Designing an antibody against Cas1

The target is a sequence from Bacteroidales Cas1, a CRISPR-associated protein that helps capture foreign DNA.

Target: MLKRALFFSTPFCLSLRDNQLVIATKEAPNLRKSVPIEDIGVVVLEHQQTTVTLPLLNALSDRNVAVAFATATGCPTPC

Starting antibody Fv: VH: QVQLQQSGAEVKKPGESLKISCEASGYNLRYLYIGWVRQMPGKGLEWMGIIDLLDSAKRYSPPFQGQVTITADRSITTAYLEWSSLKASDTAMYYCARINYYDGAGSFDPWGQGTLVTVSS VL: DIQMTQSPDSLAVSLGERATINCESSQTLLYDGSYYLDLAWYQQKPGQPPKLLISWVIRRASGVPDRFSGSGSGTSFTLTISSLQAEDVAVYYCQQEYKSLFTFGQGTRLEIK

This is the structural model for those sequences.
Amino acid sequence: MLKRALFFSTPFCLSLRDNQLVIATKEAPNLRKSVPIEDIGVVVLEHQQTTVTLPLLNALSDRNVAVAFATATGCPTPC
Amino acid sequence: QVQLQQSGAEVKKPGESLKISCEASGYNLRYLYIGWVRQMPGKGLEWMGIIDLLDSAKRYSPPFQGQVTITADRSITTAYLEWSSLKASDTAMYYCARINYYDGAGSFDPWGQGTLVTVSS
Amino acid sequence: DIQMTQSPDSLAVSLGERATINCESSQTLLYDGSYYLDLAWYQQKPGQPPKLLISWVIRRASGVPDRFSGSGSGTSFTLTISSLQAEDVAVYYCQQEYKSLFTFGQGTRLEIK
């Protein structure tokens, strides 16, 4: 089955709605995209200012989606 | 940093088979996804399908399902597009491109140079 | 399936003037209509493969000049060239991805007036 590897190299706000990963930019918060969690193989978080919600992490874990952390810079800011 | 090199132009007759290639090179080729795009003469871009070079998982655009076969050889980081029986209507430029899912995008970057396929009686 | 419709099919713009190309998506299935799909723009010059200009509606690809900008909301998106240069003569395509299905607009031909 085709699965996506998602890399987040700039600040994003990542959340869950209707079993979708909702991806929002910090510079334009109304600019959003959703990805069905069933299509995701791995999520790589490469920026410390990216935020994720606990419901999203739980949904990713329930689907055995790996979440990896890479080298990051800067301080987190909440969405 | 990723570069895509496609096989050379082809001139074929209807009913013949054909397999064209797209070889990836460069740094950091993990999570490599290759898409194939058709451009008929004077026409726009049509996505044909995508393949994950890691495990050969693939998806076809509905009009191309059953019309072509997309395969890969991970050991040489190469994707293939194959016809079992060419039609004159298959005459087109065929591009491969890396599909970049970085930052939640779904865009094509970079592109190969293209392979011109001409099918005529 | 997503259908992408560009307008106009072609346009001619004087050097140094603003060019505006529009792309309309048939996709409206994001939650309550408040979410937007990602959108990319490509430039294709004669005899060359397409080149990525913009992804994520607004983000210029590496090496793309500042005169190129993207915008959009809902199902309507715009590529703007703020000051047209001779090398900008090309066909421009918009593209969306949804659930690993990719759709291109039909293309917009840009010429010097």
């Amino acid at each position: 089955m085709l699965k996506r590897a998602l890399f987040f190299s700039t600040p994003f706000c990542l959340s869950l709605r209707d079993n979708q990963l909702v991806i929002a930019t910090k510079e334009a918060p109304n600019l959003r995209k959703s990805v069905p969690i069933e299509d995701i193989g791995v999520v790589v978080l490469e920026h410390q200012q990216t935020t994720v919600t606990l419901p999203l992490l739980n949904a990713l874990s329930d689907r055995n989606v790996a979440v990896a952390f890479a080298t990051a810079t800067g301080c987190p800011t909440p969405c | 940093q990723v570069q895509l090199q496609q096989s050379g132009a082809e001139v074929k007759k209807p009913g013949e088979s054909l397999k064209i290639s797209c070889e990836a090179s460069g740094y950091n080729l993990r999570y490599l996804y290759i898409g194939w795009v058709r451009q008929m003469p004077g026409k726009g871009l049509e996505w044909m399908g995508i393949i994950d070079l890691l495990d050969s998982a693939k998806r076809y655009s509905p009009p191309f399902q059953g019309q072509v076969t997309i395969t890969a050889d991970r050991s040489i980081t190469t994707a293939y597009l194959e016809w079992s029986s060419l039609k004159a209507s298959d005459t087109a430029m065929y591009y491969c491109a890396r599909i970049n899912y970085y930052d939640g995008a779904g865009s094509f970057d970079p592109w190969g140079q293209g392979t011109l396929v001409t099918v005529s009686s | 399936d997503i259908q992408m419709t560009q307008s106009p099919d072609s346009l001619a713009v004087s050097l140094g003037e603003r060019a505006t190309i529009n792309c309309e998506s048939s996709q409206t299935l994001l939650y309550d209509g408040s979410y937007y799909l990602d959108l990319a723009w490509y430039q294709q010059k004669p005899g060359q493969p397409p080149k990525l200009l913009i992804s994520w509606v607004i983000r210029r690809a590496s090496g793309v000049p500042d005169r190129f900008s993207g915008s959009g909301s809902g199902t309507s998106f715009t590529l703007t060239i703020s000051s047209l240069q001779a090398e900008d003569v090309a066909v421009y395509y918009c593209q969306q991805e949804y659930k690993s299905l990719f759709t291109f607009g039909q293309g917009t031909r840009l010429e010097i007036k």

The site spans the target's N-terminal stretch, neighbouring strands and loops, and a helical turn. H: and L: mark the binder's heavy and light chains, target residues have no prefix, and each chain is numbered sequentially. Every structure and binding outcome here is computed, not measured.

Problem. H:G104 hydrogen-bonds to K33 through its backbone, H:G106 grazes K33, and L:D38 salt-bridges it. How would binding shift with H:G104→T + H:G106→V + L:D38→G?

Solution. It would probably weaken greatly. No reliable pose emerges; losing the charge partner or crowding the loop could be responsible.

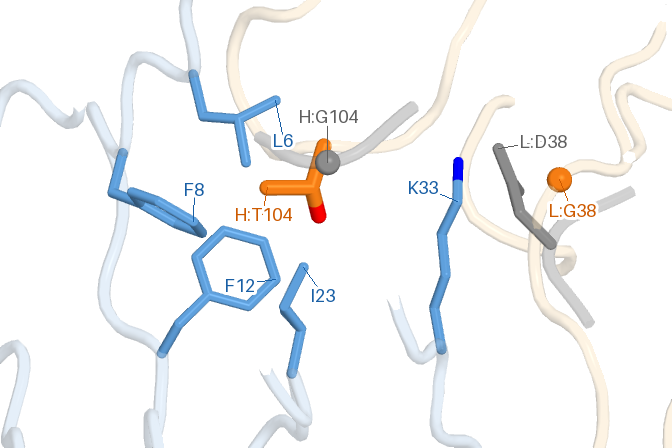
H:G104→T and L:D38→G near F8, I23 and K33, with old side chains gray, new ones orange and target residues blue. Here and below, any dashes link polar atoms that lie close in one sampled model; the text follows the consensus of the predictions, so the two can differ.

Problem. L:Y35 brushes R32, while L:W56 packs against F12, I23, T25, L31, R32 and K33. Classify the predicted effect of L:Y35→D + L:W56→S.

Solution. Sharply decreased binding, with no dependable pose. Serine probably cannot cover the tryptophan's broad, largely nonpolar patch.

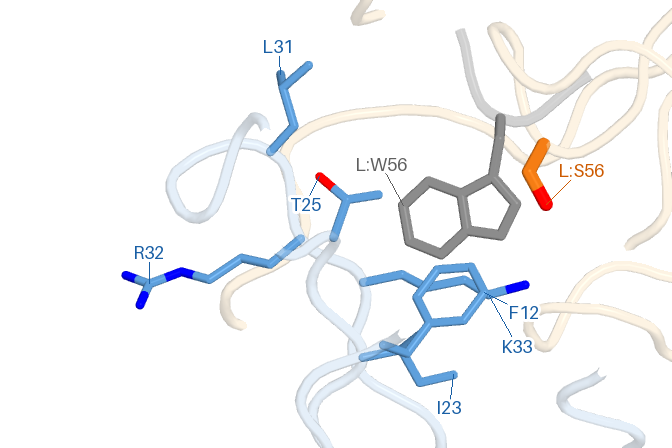
L:W56→S beside F12, I23, T25 and L31.

Problem. Up, down or flat: where does H:G104→Y + L:Y35→F, replacing two neighbours of R32 and K33, send predicted binding?

Solution. Down. L:F35 still brushes R32. H:Y104 touches R4, L6, F8, I23, K33 and V35 but loses the backbone bond, so extra contact need not mean better fit.

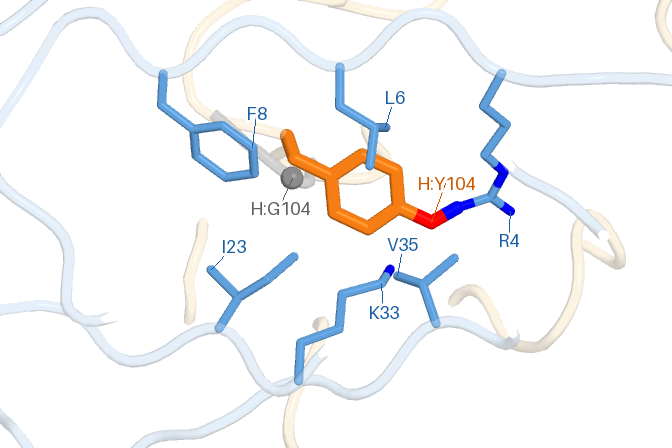
H:G104→Y among R4, L6, F8 and K33.

Problem. H:A105 skims R4 and K33, and L:V57 rests on L31. Does H:A105→E + L:V57→L improve predicted affinity?

Solution. No, it holds about steady. H:E105 makes a backbone hydrogen bond to K33 and L:L57 keeps L31, while L:W56 loses F12. Gains and losses may cancel.

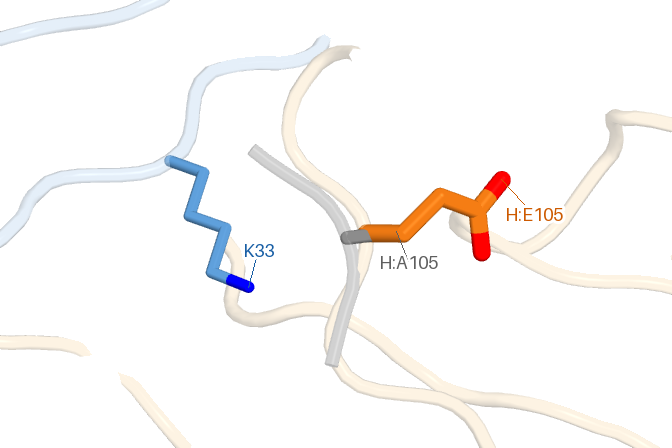
H:A105→E beside K33.

Problem. H:A57 packs on L2, and L:Y31 on R17. Does H:A57→F + L:Y31→D sacrifice predicted binding strength?

Solution. Yes, heavily, leaving no trustworthy pose. Phenylalanine may crowd L2, though the edits cannot be separated.

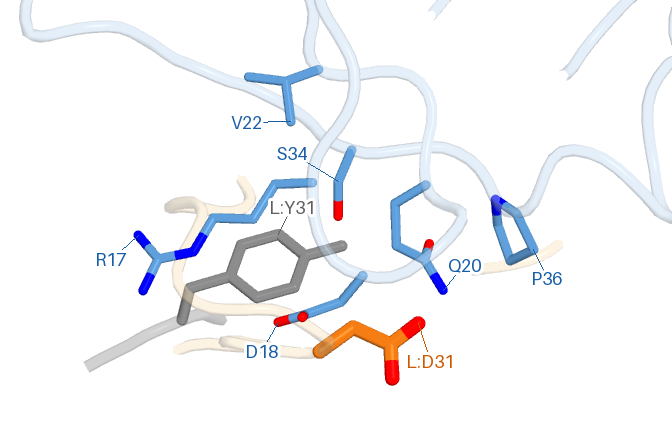
L:Y31→D near R17, D18 and Q20, overlaid on the earlier pose.

Problem. H:Y31 covers A5, F7 and V42, and H:G104 bonds to K33. Is H:Y31→L + H:G104→Q predicted to bind more tightly than the working design?

Solution. No, more weakly. H:L31 loses V42, while H:Q104 keeps the backbone bond and reaches L6, F8 and I23. Reduced aromatic cover or a less flexible loop could explain it.

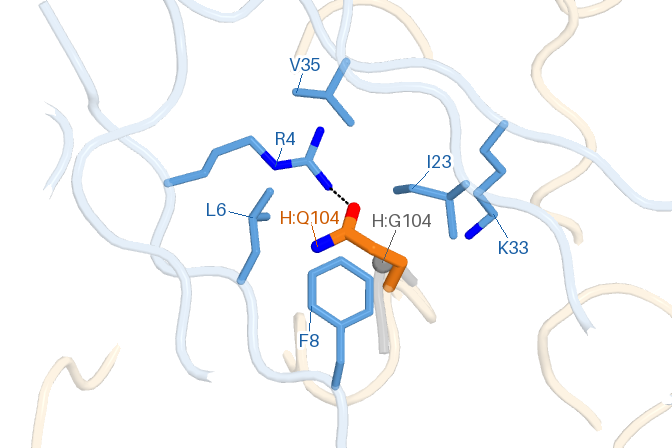
H:G104→Q near L6, F8, I23 and K33.

Problem. L:Y31 contacts R17, L:Y35 grazes R32, and L:R59 bonds to T10 and E27. How would binding respond to L:Y31→T + L:Y35→R + L:R59→P?

Solution. It would likely fall steeply. The pose becomes uncertain; proline may distort its loop, or the new arginine may repel R32.

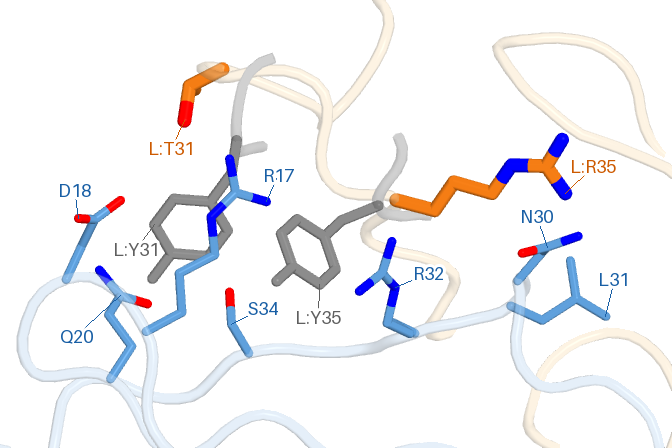
L:Y35→R and L:Y31→T near R17 and R32.

Problem. H:Y101 leans on R4, and H:G104 bonds to K33. Classify the predicted effect of H:Y101→F + H:G104→T.

Solution. Decreased binding. H:F101 adds L6 and a backbone bond with F7, but H:T104 holds no steady contact and H:D103 loses F12. Branched threonine may disturb the loop.

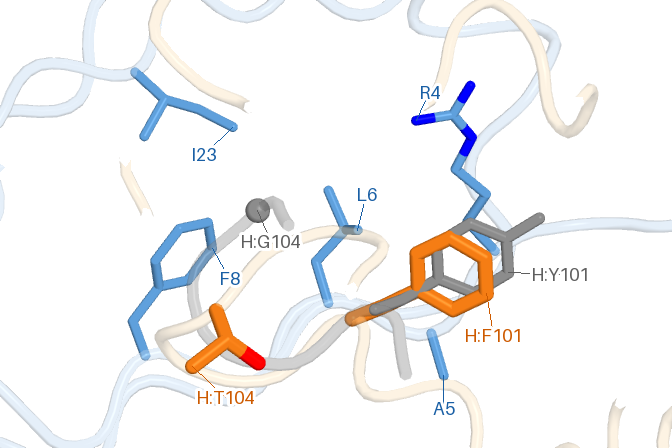
H:Y101→F and H:G104→T near R4, L6 and F8.

Problem. H:D103 hydrogen-bonds to F7 and S9 and touches F12, while L:I58 packs on L31. Up, down or flat for H:D103→T + L:I58→V?

Solution. Far down in the prediction, without a credible pose. Threonine may fail to reproduce aspartate's hydrogen bonds, though the valine could also matter.

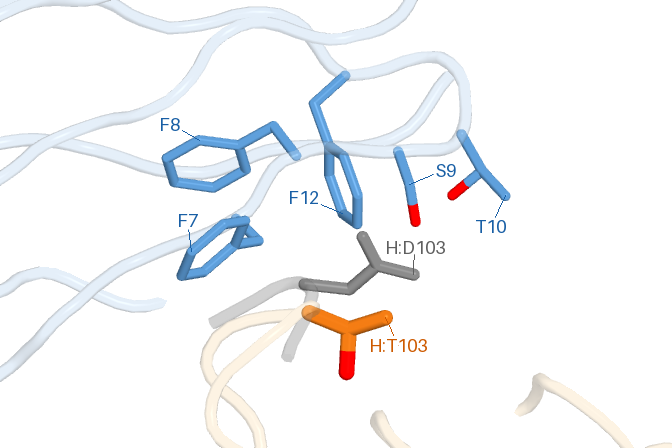
H:D103→T beside F7, S9 and F12.

Problem. H:Y101 lies against R4, and L:K99 against P36. Does H:Y101→L + L:K99→R improve predicted affinity?

Solution. Yes, it improves, and this becomes the working design. H:L101 packs on F7 and pairs with its backbone. L:R99 keeps P36 and salt-bridges E38 and D39, plausibly because arginine's longer, broader tip spans both acids. Either edit may contribute.

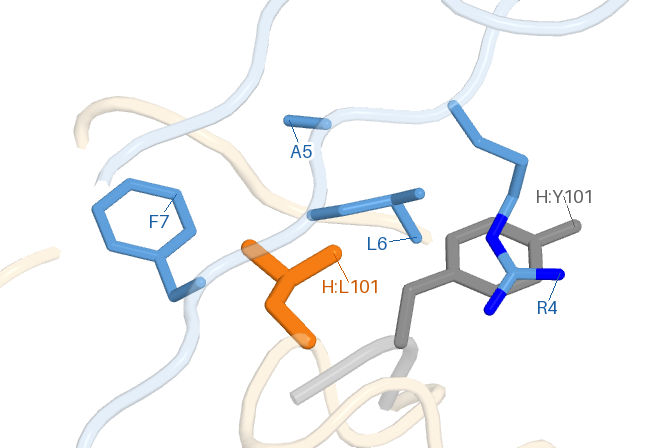
H:Y101→L near R4 and F7.

Problem. H:Y31 covers A5, F7 and V42, and L:R99 bridges E38 and D39. Does H:Y31→G + L:R99→K sacrifice predicted strength?

Solution. Yes, a great deal. Glycine makes no steady contact and lysine keeps only P36. H:R30 picks up F7 and E46, apparently too little compensation.

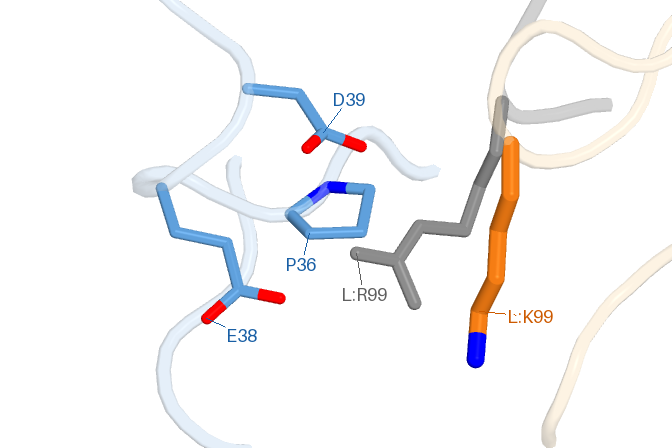
L:R99→K beside P36, E38 and D39.

Problem. H:G104 bonds to K33, L:Y98 skims Q20, S34 and P36, and L:R99 holds the acidic pair. Is H:G104→W + L:Y98→Q + L:R99→H predicted to bind more tightly?

Solution. No, binding is weaker. Tryptophan keeps the backbone bond and adds packing, but glutamine makes no lasting contact and histidine loses both salt bridges, a plausible cost.

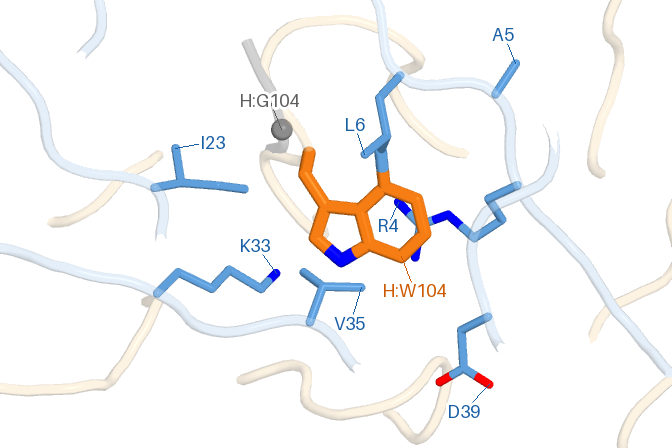
H:G104→W among R4, L6, I23 and K33.

Problem. L:R59 engages T10 and E27, and L:E97 salt-bridges R4 and K33. How would binding shift with L:R59→Y + L:E97→D?

Solution. Probably very little. Tyrosine packs on T25 instead, the shorter acid keeps only R4, and L:W56 regains contact with L31. Packing may offset the lost bridges.

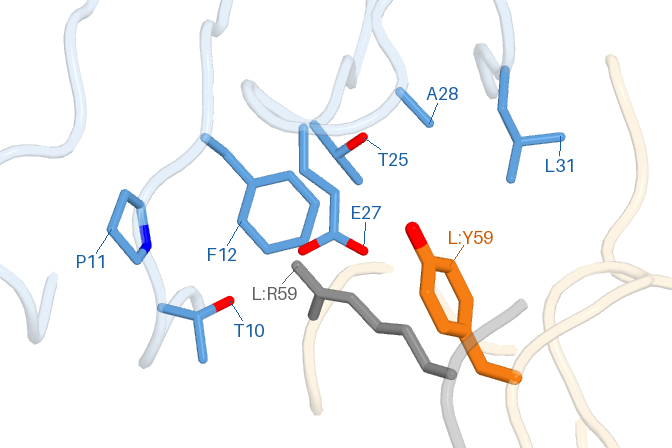
L:R59→Y near T10, T25 and E27.

Problem. H:F108 has no steady target contact, L:Y31 now touches Q20, and L:D32 salt-bridges R17. Classify the predicted effect of H:F108→L + L:Y31→D + L:D32→E.

Solution. Increased binding, making this the working design. None of the new residues holds the target steadily, and although L:S100 gains a hydrogen bond to R4, contacts do not readily explain the result. L:Y31→D is evidently tolerable in this setting.

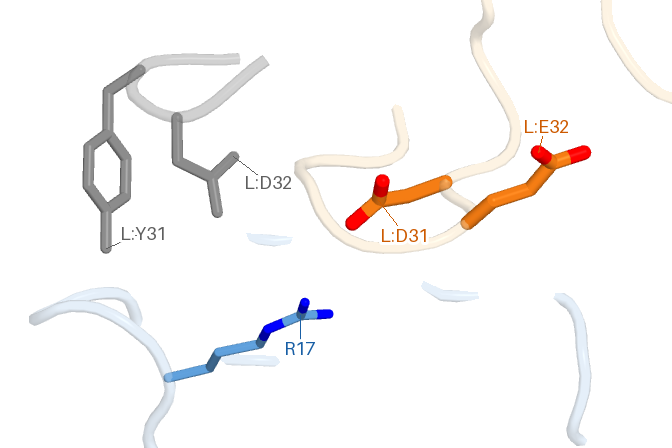
L:Y31→D and L:D32→E near R17, with the two designs overlaid.

Problem. H:I50 packs on L2, and L:I58 on L31. Up, down or flat for H:I50→F + L:I58→V?

Solution. Steeply down, by prediction. Both contacts persist, but H:Y33 loses its packing on K3. The ring may crowd L2, or valine, common to two poor variants, may fit L31 less well.

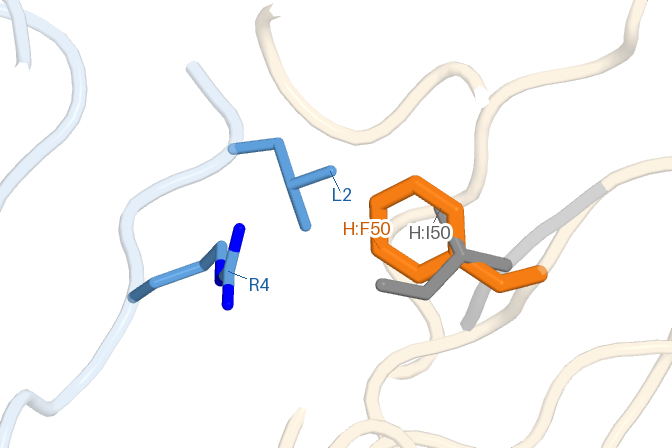
H:I50→F beside L2 and R4.

Problem. H:R59 only grazes L2, and L:E32 has no steady contact. Does H:R59→K + L:E32→P improve predicted affinity?

Solution. Yes, and both edits are kept. Their contacts are unchanged and offer no explanation; proline might stiffen CDR-L1 in a useful shape.

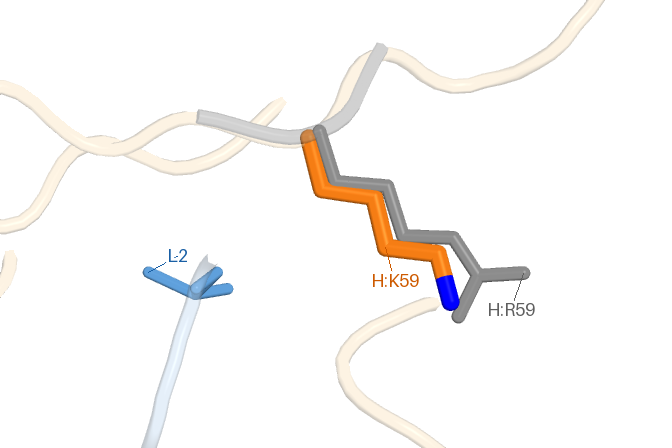
H:R59→K beside L2.

This last variant is the best overall and is predicted to bind far better than the start. It carries H:R59→K + H:Y101→L + H:F108→L + L:Y31→D + L:D32→P + L:K99→R.

Final design: VH: QVQLQQSGAEVKKPGESLKISCEASGYNLRYLYIGWVRQMPGKGLEWMGIIDLLDSAKKYSPPFQGQVTITADRSITTAYLEWSSLKASDTAMYYCARINLYDGAGSLDPWGQGTLVTVSS VL: DIQMTQSPDSLAVSLGERATINCESSQTLLDPGSYYLDLAWYQQKPGQPPKLLISWVIRRASGVPDRFSGSGSGTSFTLTISSLQAEDVAVYYCQQEYRSLFTFGQGTRLEIK

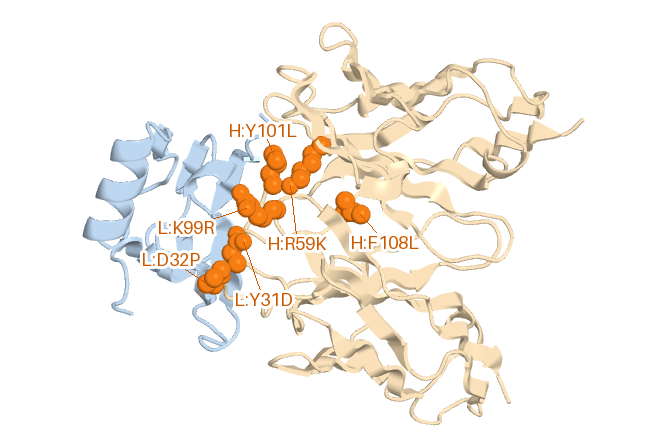
The final complex, with target pale blue, binder pale orange and changed side chains as orange spheres.

The predictions favor a binder that pairs with the target's backbone: H:Y33 bonds to K3 and A5, H:L101 and H:D103 to F7, and L:Y35 and L:L37 to S34 and R32. They favor large aromatics at H:31, over A5, F7 and V42, and at L:56, over F12, I23 and L31. Aliphatic residues suit H:50 and H:57 beside L2, and isoleucine suits L:58 beside L31.

The preferred polar partners are aspartate at H:103 for S9 and T10, acids at L:38 and L:97 for K33 and R4, and arginine at L:99 for E38 and D39. Salt bridges to R17 and E27 appear dispensable.

Since edits always came in groups, the cautions are inferences: avoid shrinking the aromatic anchors, adding bulk beside L2, or replacing H:G104. Every variant lacking that glycine is predicted to bind worse, even when the new side chain touches more of the target.